# Reshaping a nanobody against a nitrite reductase subunit

The target was the small subunit of assimilatory nitrite reductase [NAD(P)H] from Planctomycetota: MAEFENVGKVDDFDLNVGRAVPVDGRMVAVFRTDEGWYAIDDLCPHMGASLAEGHVEDATVTCPWHAWRFCIKDGTWEDNPRTKVDAFEVKVEGDDVWVREKTDPASE

The starting nanobody, numbered sequentially along its chain, was: QVQLVESGGGLVQAGGSLRLSCAASGFTTEESGMGWYRQAPGKQRELVAAIDSDGYSAYADFVEGRFTISRGNAKNTVYLQMNSLSVEDTAVYYCATAVLTEDLLFKAYWGQGTQVTVSS

Backbone model:
């Protein structure tokens, strides 16, 4: 089982602004929203731009270089929904933010 | 097993040149792009240059024509030729790729980085 890694404090994350953090040797874009906390791979698969630097609207982040769009909740590529980037589990305890790889087969 | 290993970093005087190499193993690059990124102390990692599977390349604005990304003949090595270096180019340089799996999941892979230091 992957272990949670502490990626910072709640106050380090601005509402609807992504923040790229290292998790287990990968860069992960973490998003704080009104609906909750979400995280996906930071590397846009087209040309490698940072998804954390993208515009977030309606649970969708737009890659800043070529405008590919991904669901921040599950990593789905919006223009080709059969394809996605990796998604990560986020847990907030007190004022700490924790992230891990999703290794649990119970996802819906 | 996908692995990326950067090399070619070092100390260079301002105005000088370096050529970085990224050696890839464990995948074919025909279905993925590769890119170079950098991270200076206290700053976020930023994209420098990328090359896609068709050989089309793109560069961050700050490159200003000074760097060239290219793919080696065997297509498992990517280079970054860096000319006219300035102190502001000092950073750890990383290569990365996103590889599409048979399950239609893009998996991101990063190298360990190579230090570039530009002295004035």
């Amino acid at each position: 089982m992957a272990e949670f890694e502490n990626v910072g404090k709640v106050d380090d994350f601005d509402l609807n602004v992504g923040r790229a953090v290292p998790v287990d040797g990968r860069m992960v874009a973490v998003f704080r929203t009104d609906e909750g906390w979400y995280a996906i791979d930071d590397l846009c698969p087209h040309m490698g731009a940072s998804l954390a630097e993208g515009h977030v609207e309606d649970a969708t982040v737009t890659c800043p270089w070529h405008a590919w769009r991904f669901c921040i909740k599950d990593g789905t590529w919006e223009d080709n929904p059969r394809t996605k980037v990796d998604a990560f589990e986020v847990k907030v305890e007190g004022d700490d933010v924790w992230v891990r790889e999703k290794t649990d087969p119970a996802s819906e | 097993q996908v692995q990326l290993v950067e090399s070619g970093g070092g100390l260079v005087q301002a105005g000088g040149s370096l050529r970085l190499s990224c050696a890839a193993s464990g995948f074919t690059t025909e279905e993925s792009g590769m890119g170079w990124y950098r991270q200076a102390p206290g700053k976020q990692r930023e994209l420098v240059a990328a090359i896609d599977s068709d050989g089309y390349s793109a560069y961050a604005d700050f490159v200003e024509g000074r760097f060239t990304i290219s793919r080696g003949n065997a297509k498992n090595t990517v280079y970054l030729q860096m000319n006219s270096l300035s102190v502001e180019d000092t950073a750890v340089y990383y290569c990365a790729t996103a590889v599409l799996t048979e399950d239609l999941l893009f998996k991101a892979y990063w190298g360990q980085g190579t230090q570039v230091t530009v002295s004035s």

All structures and outcomes here were computed, not measured, so take each effect on binding as a prediction.

## CDR2 and the base of CDR3

The first trial, Ala50Tyr/Ala58Arg, tightened predicted binding. The binder's Ala50 had touched only target Met47, whereas tyrosine also reached Gly48. Arg58 kept alanine's contact with target Trp65. The larger side chains probably covered this loop surface better, though neither was tested alone. The pair became the working design.

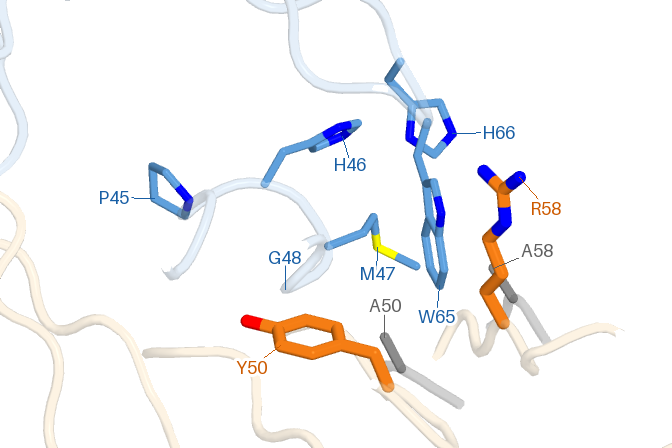
Ala50Tyr/Ala58Arg beside target Met47, Gly48 and Trp65, with old side chains gray, new ones orange and target residues blue. The close-ups each come from a single predicted structure, whose polar contacts are dashed; the description keeps to bonds found in a majority of the models.

Binding-wise, the Arg58Phe/Thr97Met/Lys107Asn variant was predicted to be severely impaired. Previously, Arg58 had rested on target Trp65, Thr97 had grazed Leu43, and Lys107 had sat near the target's similarly charged Arg26. The variant could not be placed reliably, leaving no contacts to explain the loss.

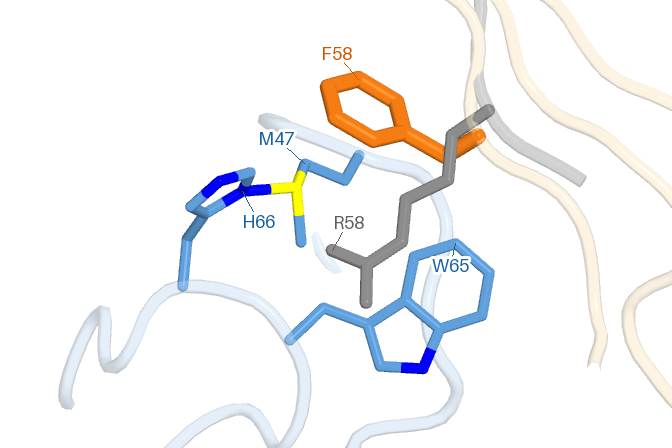
Arg58Phe near target Met47, Trp65 and His66.

Next came Ala96Trp, and expected binding was greatly diminished. This alanine at the base of CDR3 had only brushed target Leu43. No convincing complex emerged with tryptophan, perhaps because its double ring found no room there.

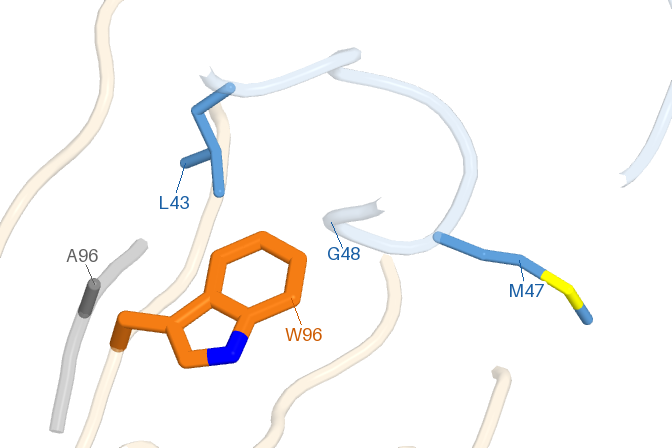
Ala96Trp near target Leu43, Met47 and Gly48.

In our computational screen, Thr97Met alone was predicted to strengthen binding, and it joined the working design. Threonine had skimmed target Leu43, and methionine made no lasting contact, so the benefit was probably indirect. Along CDR3, Leu104 now met target Thr83, Lys107 met Asp86, and the backbone of Ala108 hydrogen-bonded to Arg26, although Ala98 lost target Pro45.

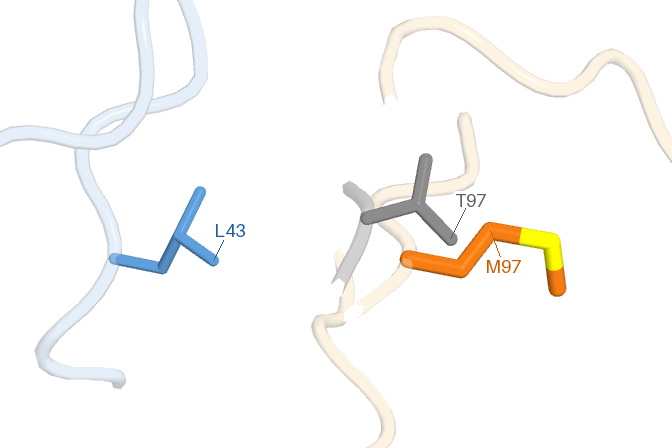
Thr97Met with target Leu43.

## The CDR3 strand and the Trp65 patch

Engineered into the working design, Ala98Val/Leu104Gly/Ala108Arg sharply loosened modelled binding. Both alanines had lain by target Leu43, with the Ala108 backbone bonded to Arg26 and Asp41, while Leu104 had leaned on target Arg82 and Thr83. No dependable pose remained. Arginine may have crowded the site, or glycine may have slackened the strand that paired with target Lys84.

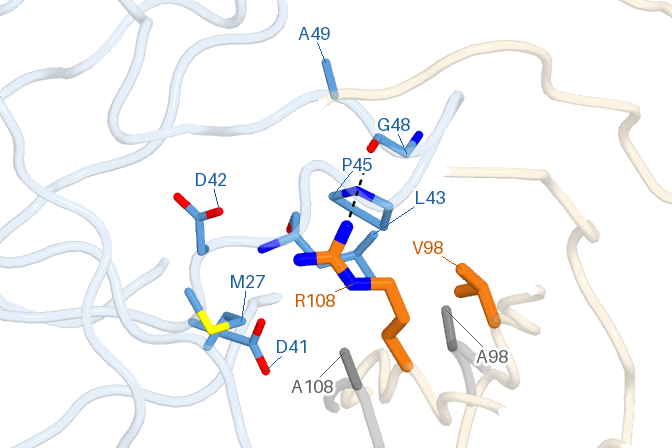
Ala108Arg and Ala98Val near target Asp41, Leu43 and Pro45.

The Arg58Tyr/Phe106Trp variant was badly impaired in predicted binding. Tyr58 touched target Met47 and Trp65, as arginine by then did. Trp106 kept phenylalanine's backbone bonds to target Lys84 and Asp86 and its packing against Pro45 and Val85, but lost Thr83. So small a shift did not fully explain the drop.

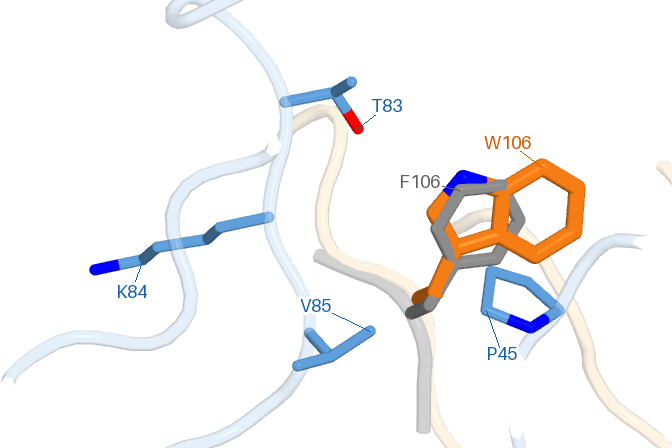
Phe106Trp among target Pro45, Thr83, Lys84 and Val85.

With Leu105Ile/Ala108Met, computed binding was greatly diminished. Binder residue 105 stayed against target Lys84 and Asp86 but left Val85. Met108 spread beyond alanine's Leu43 contact onto target Asp41 and Pro45, while its backbone lost the bond to Arg26. The extra bulk may have displaced the strand.

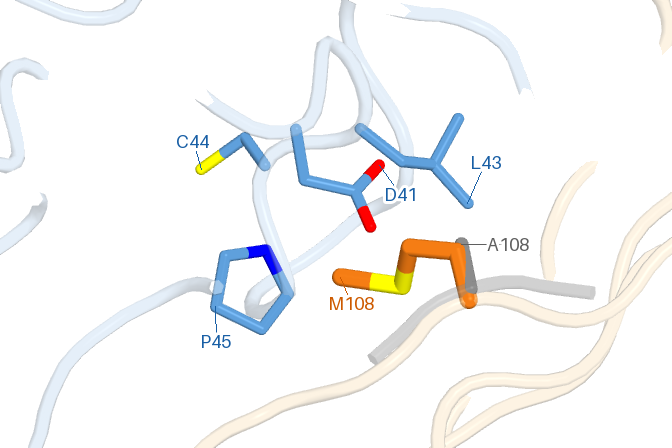
Ala108Met beside target Asp41, Leu43 and Pro45.

Arg58Phe/Asp103Asn/Leu105Phe was predicted to weaken binding markedly. Phe58 retained arginine's partners, and residue 103 traded a glancing contact with target Arg82 for one with target Ala106. Phe105 held only target Lys84, giving up Val85 and Asp86. A rigid ring may have fitted that stretch poorly, but the three effects could not be separated.

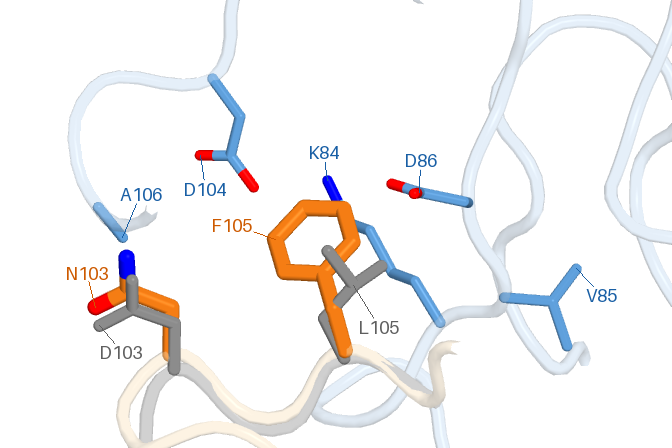
Leu105Phe and Asp103Asn near target Lys84, Asp86 and Ala106.

Built into the working design, Leu104Ser/Leu105Tyr greatly loosened predicted binding. Serine preserved the backbone bond to target Lys84 but shed leucine's packing on Arg82 and Thr83, presumably being too short. Tyr105 lost target Val85, and the binder's Ala108 lost its bond to Arg26. A new salt bridge from Lys107 to target Asp86 evidently did not compensate.

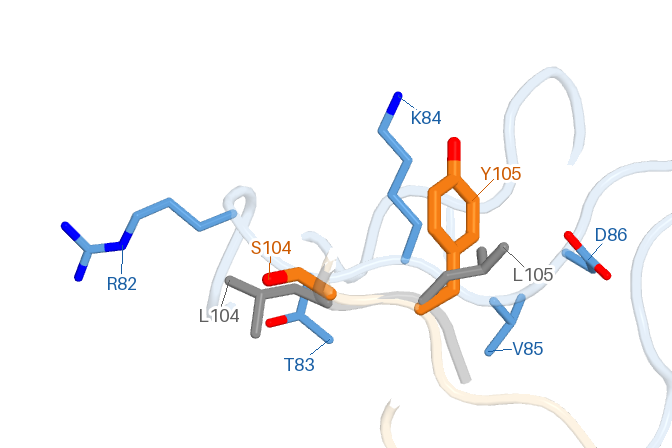
Leu104Ser/Leu105Tyr along target Arg82 through Asp86.

## The Met47 and Lys84 loops

For the Tyr50Leu variant, modelled binding was heavily impaired. In the working design, tyrosine spanned target Leu43, Met47 and Gly48. Leucine reached only Met47, and the binder's Asp52 lost its own hold on that methionine. This single substitution suggested that being hydrophobic was not enough, and that the loop suited a broad, flat ring.

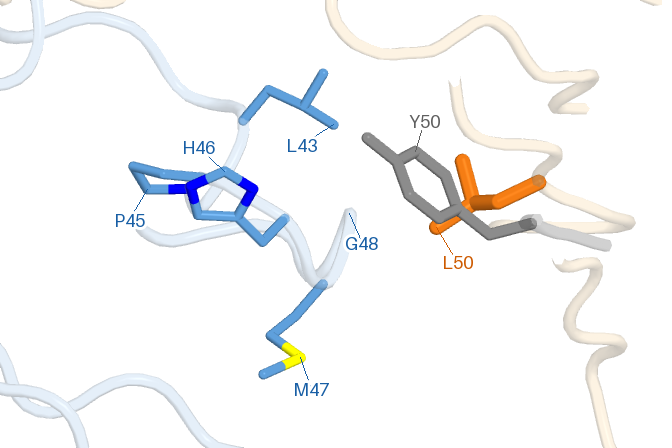
Tyr50Leu beside target Leu43, Met47 and Gly48.

Then came Leu105Ile by itself, and predicted binding was enhanced. Isoleucine kept target Lys84 and Asp86 and again gave up Val85. Further along, the binder's Tyr109 gained target Arg26, Trp110 formed a backbone bond with target Gly25, and Lys107 escaped the like charge of Arg26. Isoleucine branches near the backbone and favors extended strands, which may have helped align CDR3. It entered the working design, and it pointed to Ala108Met as the liability in the earlier pair.

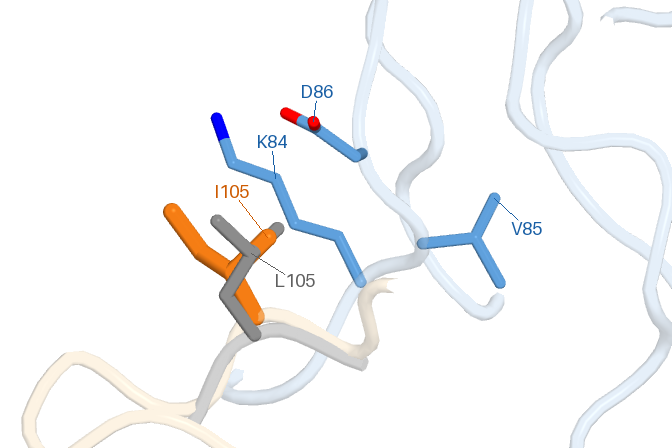
Leu105Ile against target Lys84, Val85 and Asp86.

In the screen, Tyr50Asn/Asp52Leu was predicted to weaken binding severely. Asn50 hydrogen-bonded to the backbone of target Met47 but abandoned Leu43 and Gly48, while Leu52 touched Met47 as aspartate had. The binder's bonds to target Gly25 and Arg26 also disappeared. As with Tyr50Leu, removing the ring was a plausible cause.

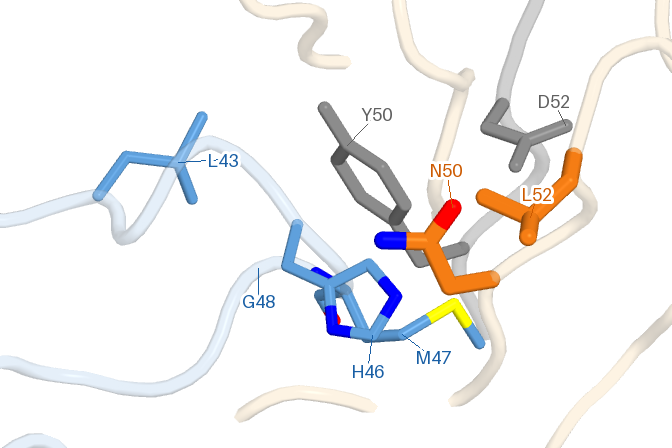
Tyr50Asn/Asp52Leu near target Leu43, Met47 and Gly48.

Introduced into the working design, Ile51Asn roughly preserved predicted binding. Neither side chain engaged the target steadily, which probably explained why such different chemistry was tolerated. The substitution was not kept.

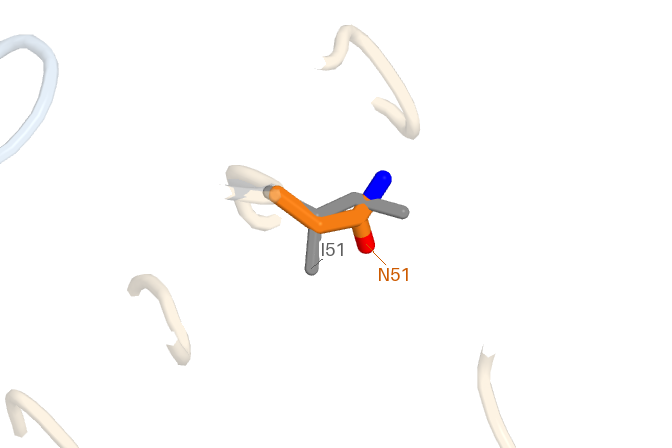
Ile51Asn, with no target residue close enough to draw.

## CDR3 from Arg26 to Arg82 of the target

Binding-wise, Arg58Tyr/Phe106Ser/Lys107Leu was computed to be greatly impaired. Tyr58 lost target Trp65, while Leu107 stayed on Asp86 and added Arg26, but without lysine's charge. Ser106 maintained the backbone pairing and lost target Thr83. Serine probably filled the space by target Pro45 and Val85 less well than phenylalanine, though any of the three could have contributed.

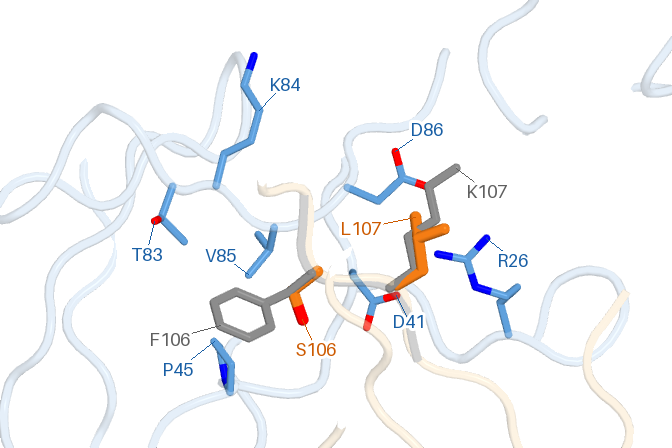
Phe106Ser and Lys107Leu near target Arg26, Pro45, Val85 and Asp86.

In the Tyr50Ala/Lys107Arg/Ala108Leu mutant, expected binding was sharply diminished. Tyr50 had covered the target's Met47 loop, Lys107 had touched Asp86, and Ala108 had nestled against Leu43. No trustworthy arrangement was found afterwards, but stripping position 50 and enlarging position 108 both echoed earlier losses.

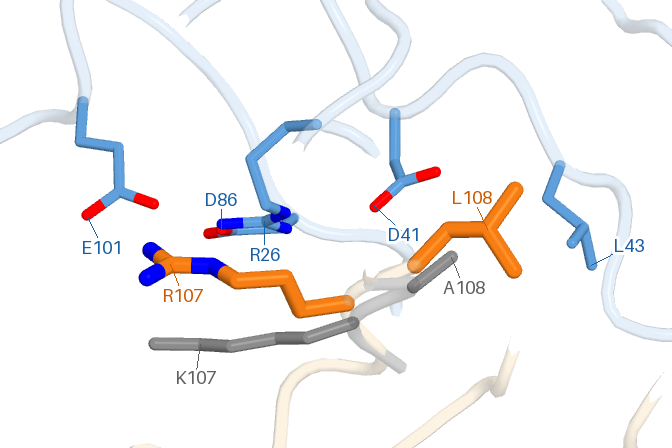
Ala108Leu and Lys107Arg, laid onto the earlier design's pose, near target Arg26, Asp41, Leu43 and Asp86.

Leu104Tyr was predicted to leave binding about unchanged. Tyrosine retained leucine's contact with target Thr83 and the backbone bond to Lys84, while letting go of Arg82. The position apparently had room for a ring, but the working design stayed as it was.

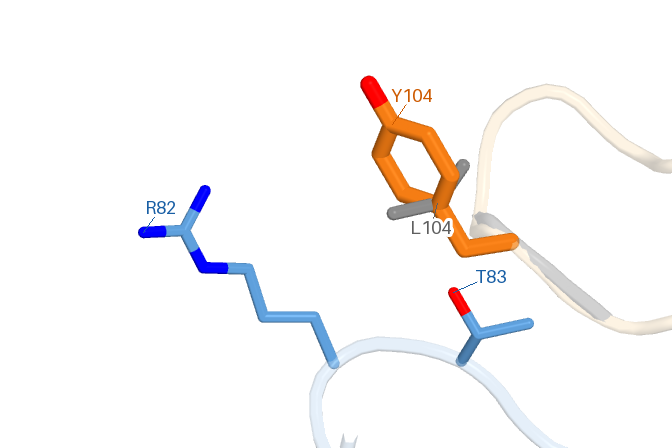
Leu104Tyr beside target Arg82 and Thr83.

Engineered into the working design, Ala98Val/Asp103Tyr/Leu104Tyr tightened predicted binding, and all three were kept. Valine settled against target Leu43 and Pro45, a nonpolar patch that alanine had scarcely reached. Tyr103 met target Ala106, where aspartate had only grazed Arg82. Tyr104 left target Thr83 but both packed against Arg82 and hydrogen-bonded to it.

Elsewhere, the binder's Phe106 gained target Trp77 and Lys107 formed a salt bridge with Asp86, while Tyr50 lost Leu43 and Arg58 lost Met47. Since Leu104Tyr alone had been neutral, the gain seemed to need at least one of its companions.

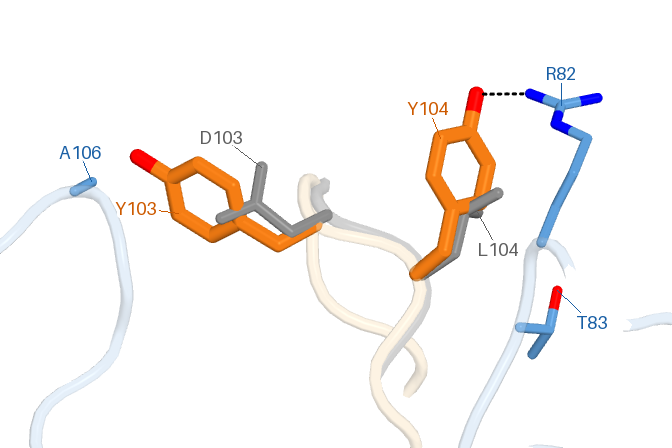
Leu104Tyr and Asp103Tyr near target Arg82, Thr83 and Ala106.

## The whole interface

The best design carried Ala50Tyr/Ala58Arg/Thr97Met/Ala98Val/Asp103Tyr/Leu104Tyr/Leu105Ile. Its interface was modelled with confidence, and it was predicted to bind far better than the starting nanobody.

Its sequence was: QVQLVESGGGLVQAGGSLRLSCAASGFTTEESGMGWYRQAPGKQRELVAYIDSDGYSRYADFVEGRFTISRGNAKNTVYLQMNSLSVEDTAVYYCAMVVLTEYYIFKAYWGQGTQVTVSS

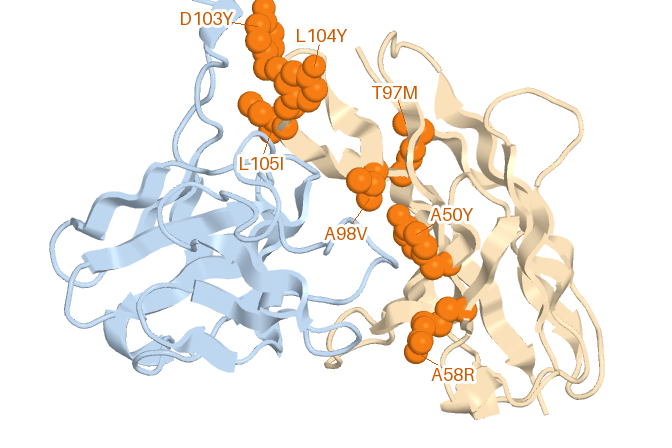
The final complex, with the target pale blue, the binder pale orange and side chains that differ from the start as orange spheres.

So what did this target want? Over its Met47 loop, the predictions favored tyrosine at binder position 50, accompanied by Arg58 against target Trp65. They also favored a CDR3 strand whose backbone paired with target Lys84 and Asp86, carrying leucine or tyrosine at 104, isoleucine at 105 and phenylalanine at 106. Lys107 faced the target's acidic Asp86 and Asp104, and a small Ala108 lay against target Leu43. The binder's Met97 appeared to help indirectly, while Val98 and Tyr103 were favored only as part of a group.

The predictions argued most directly against leucine at binder position 50 and tryptophan at 96, followed by bulk at 108. With less certainty, because these came in combinations, they disfavored aromatic rings at 58 or 105, very small residues at 104, and replacing Phe106 or Lys107.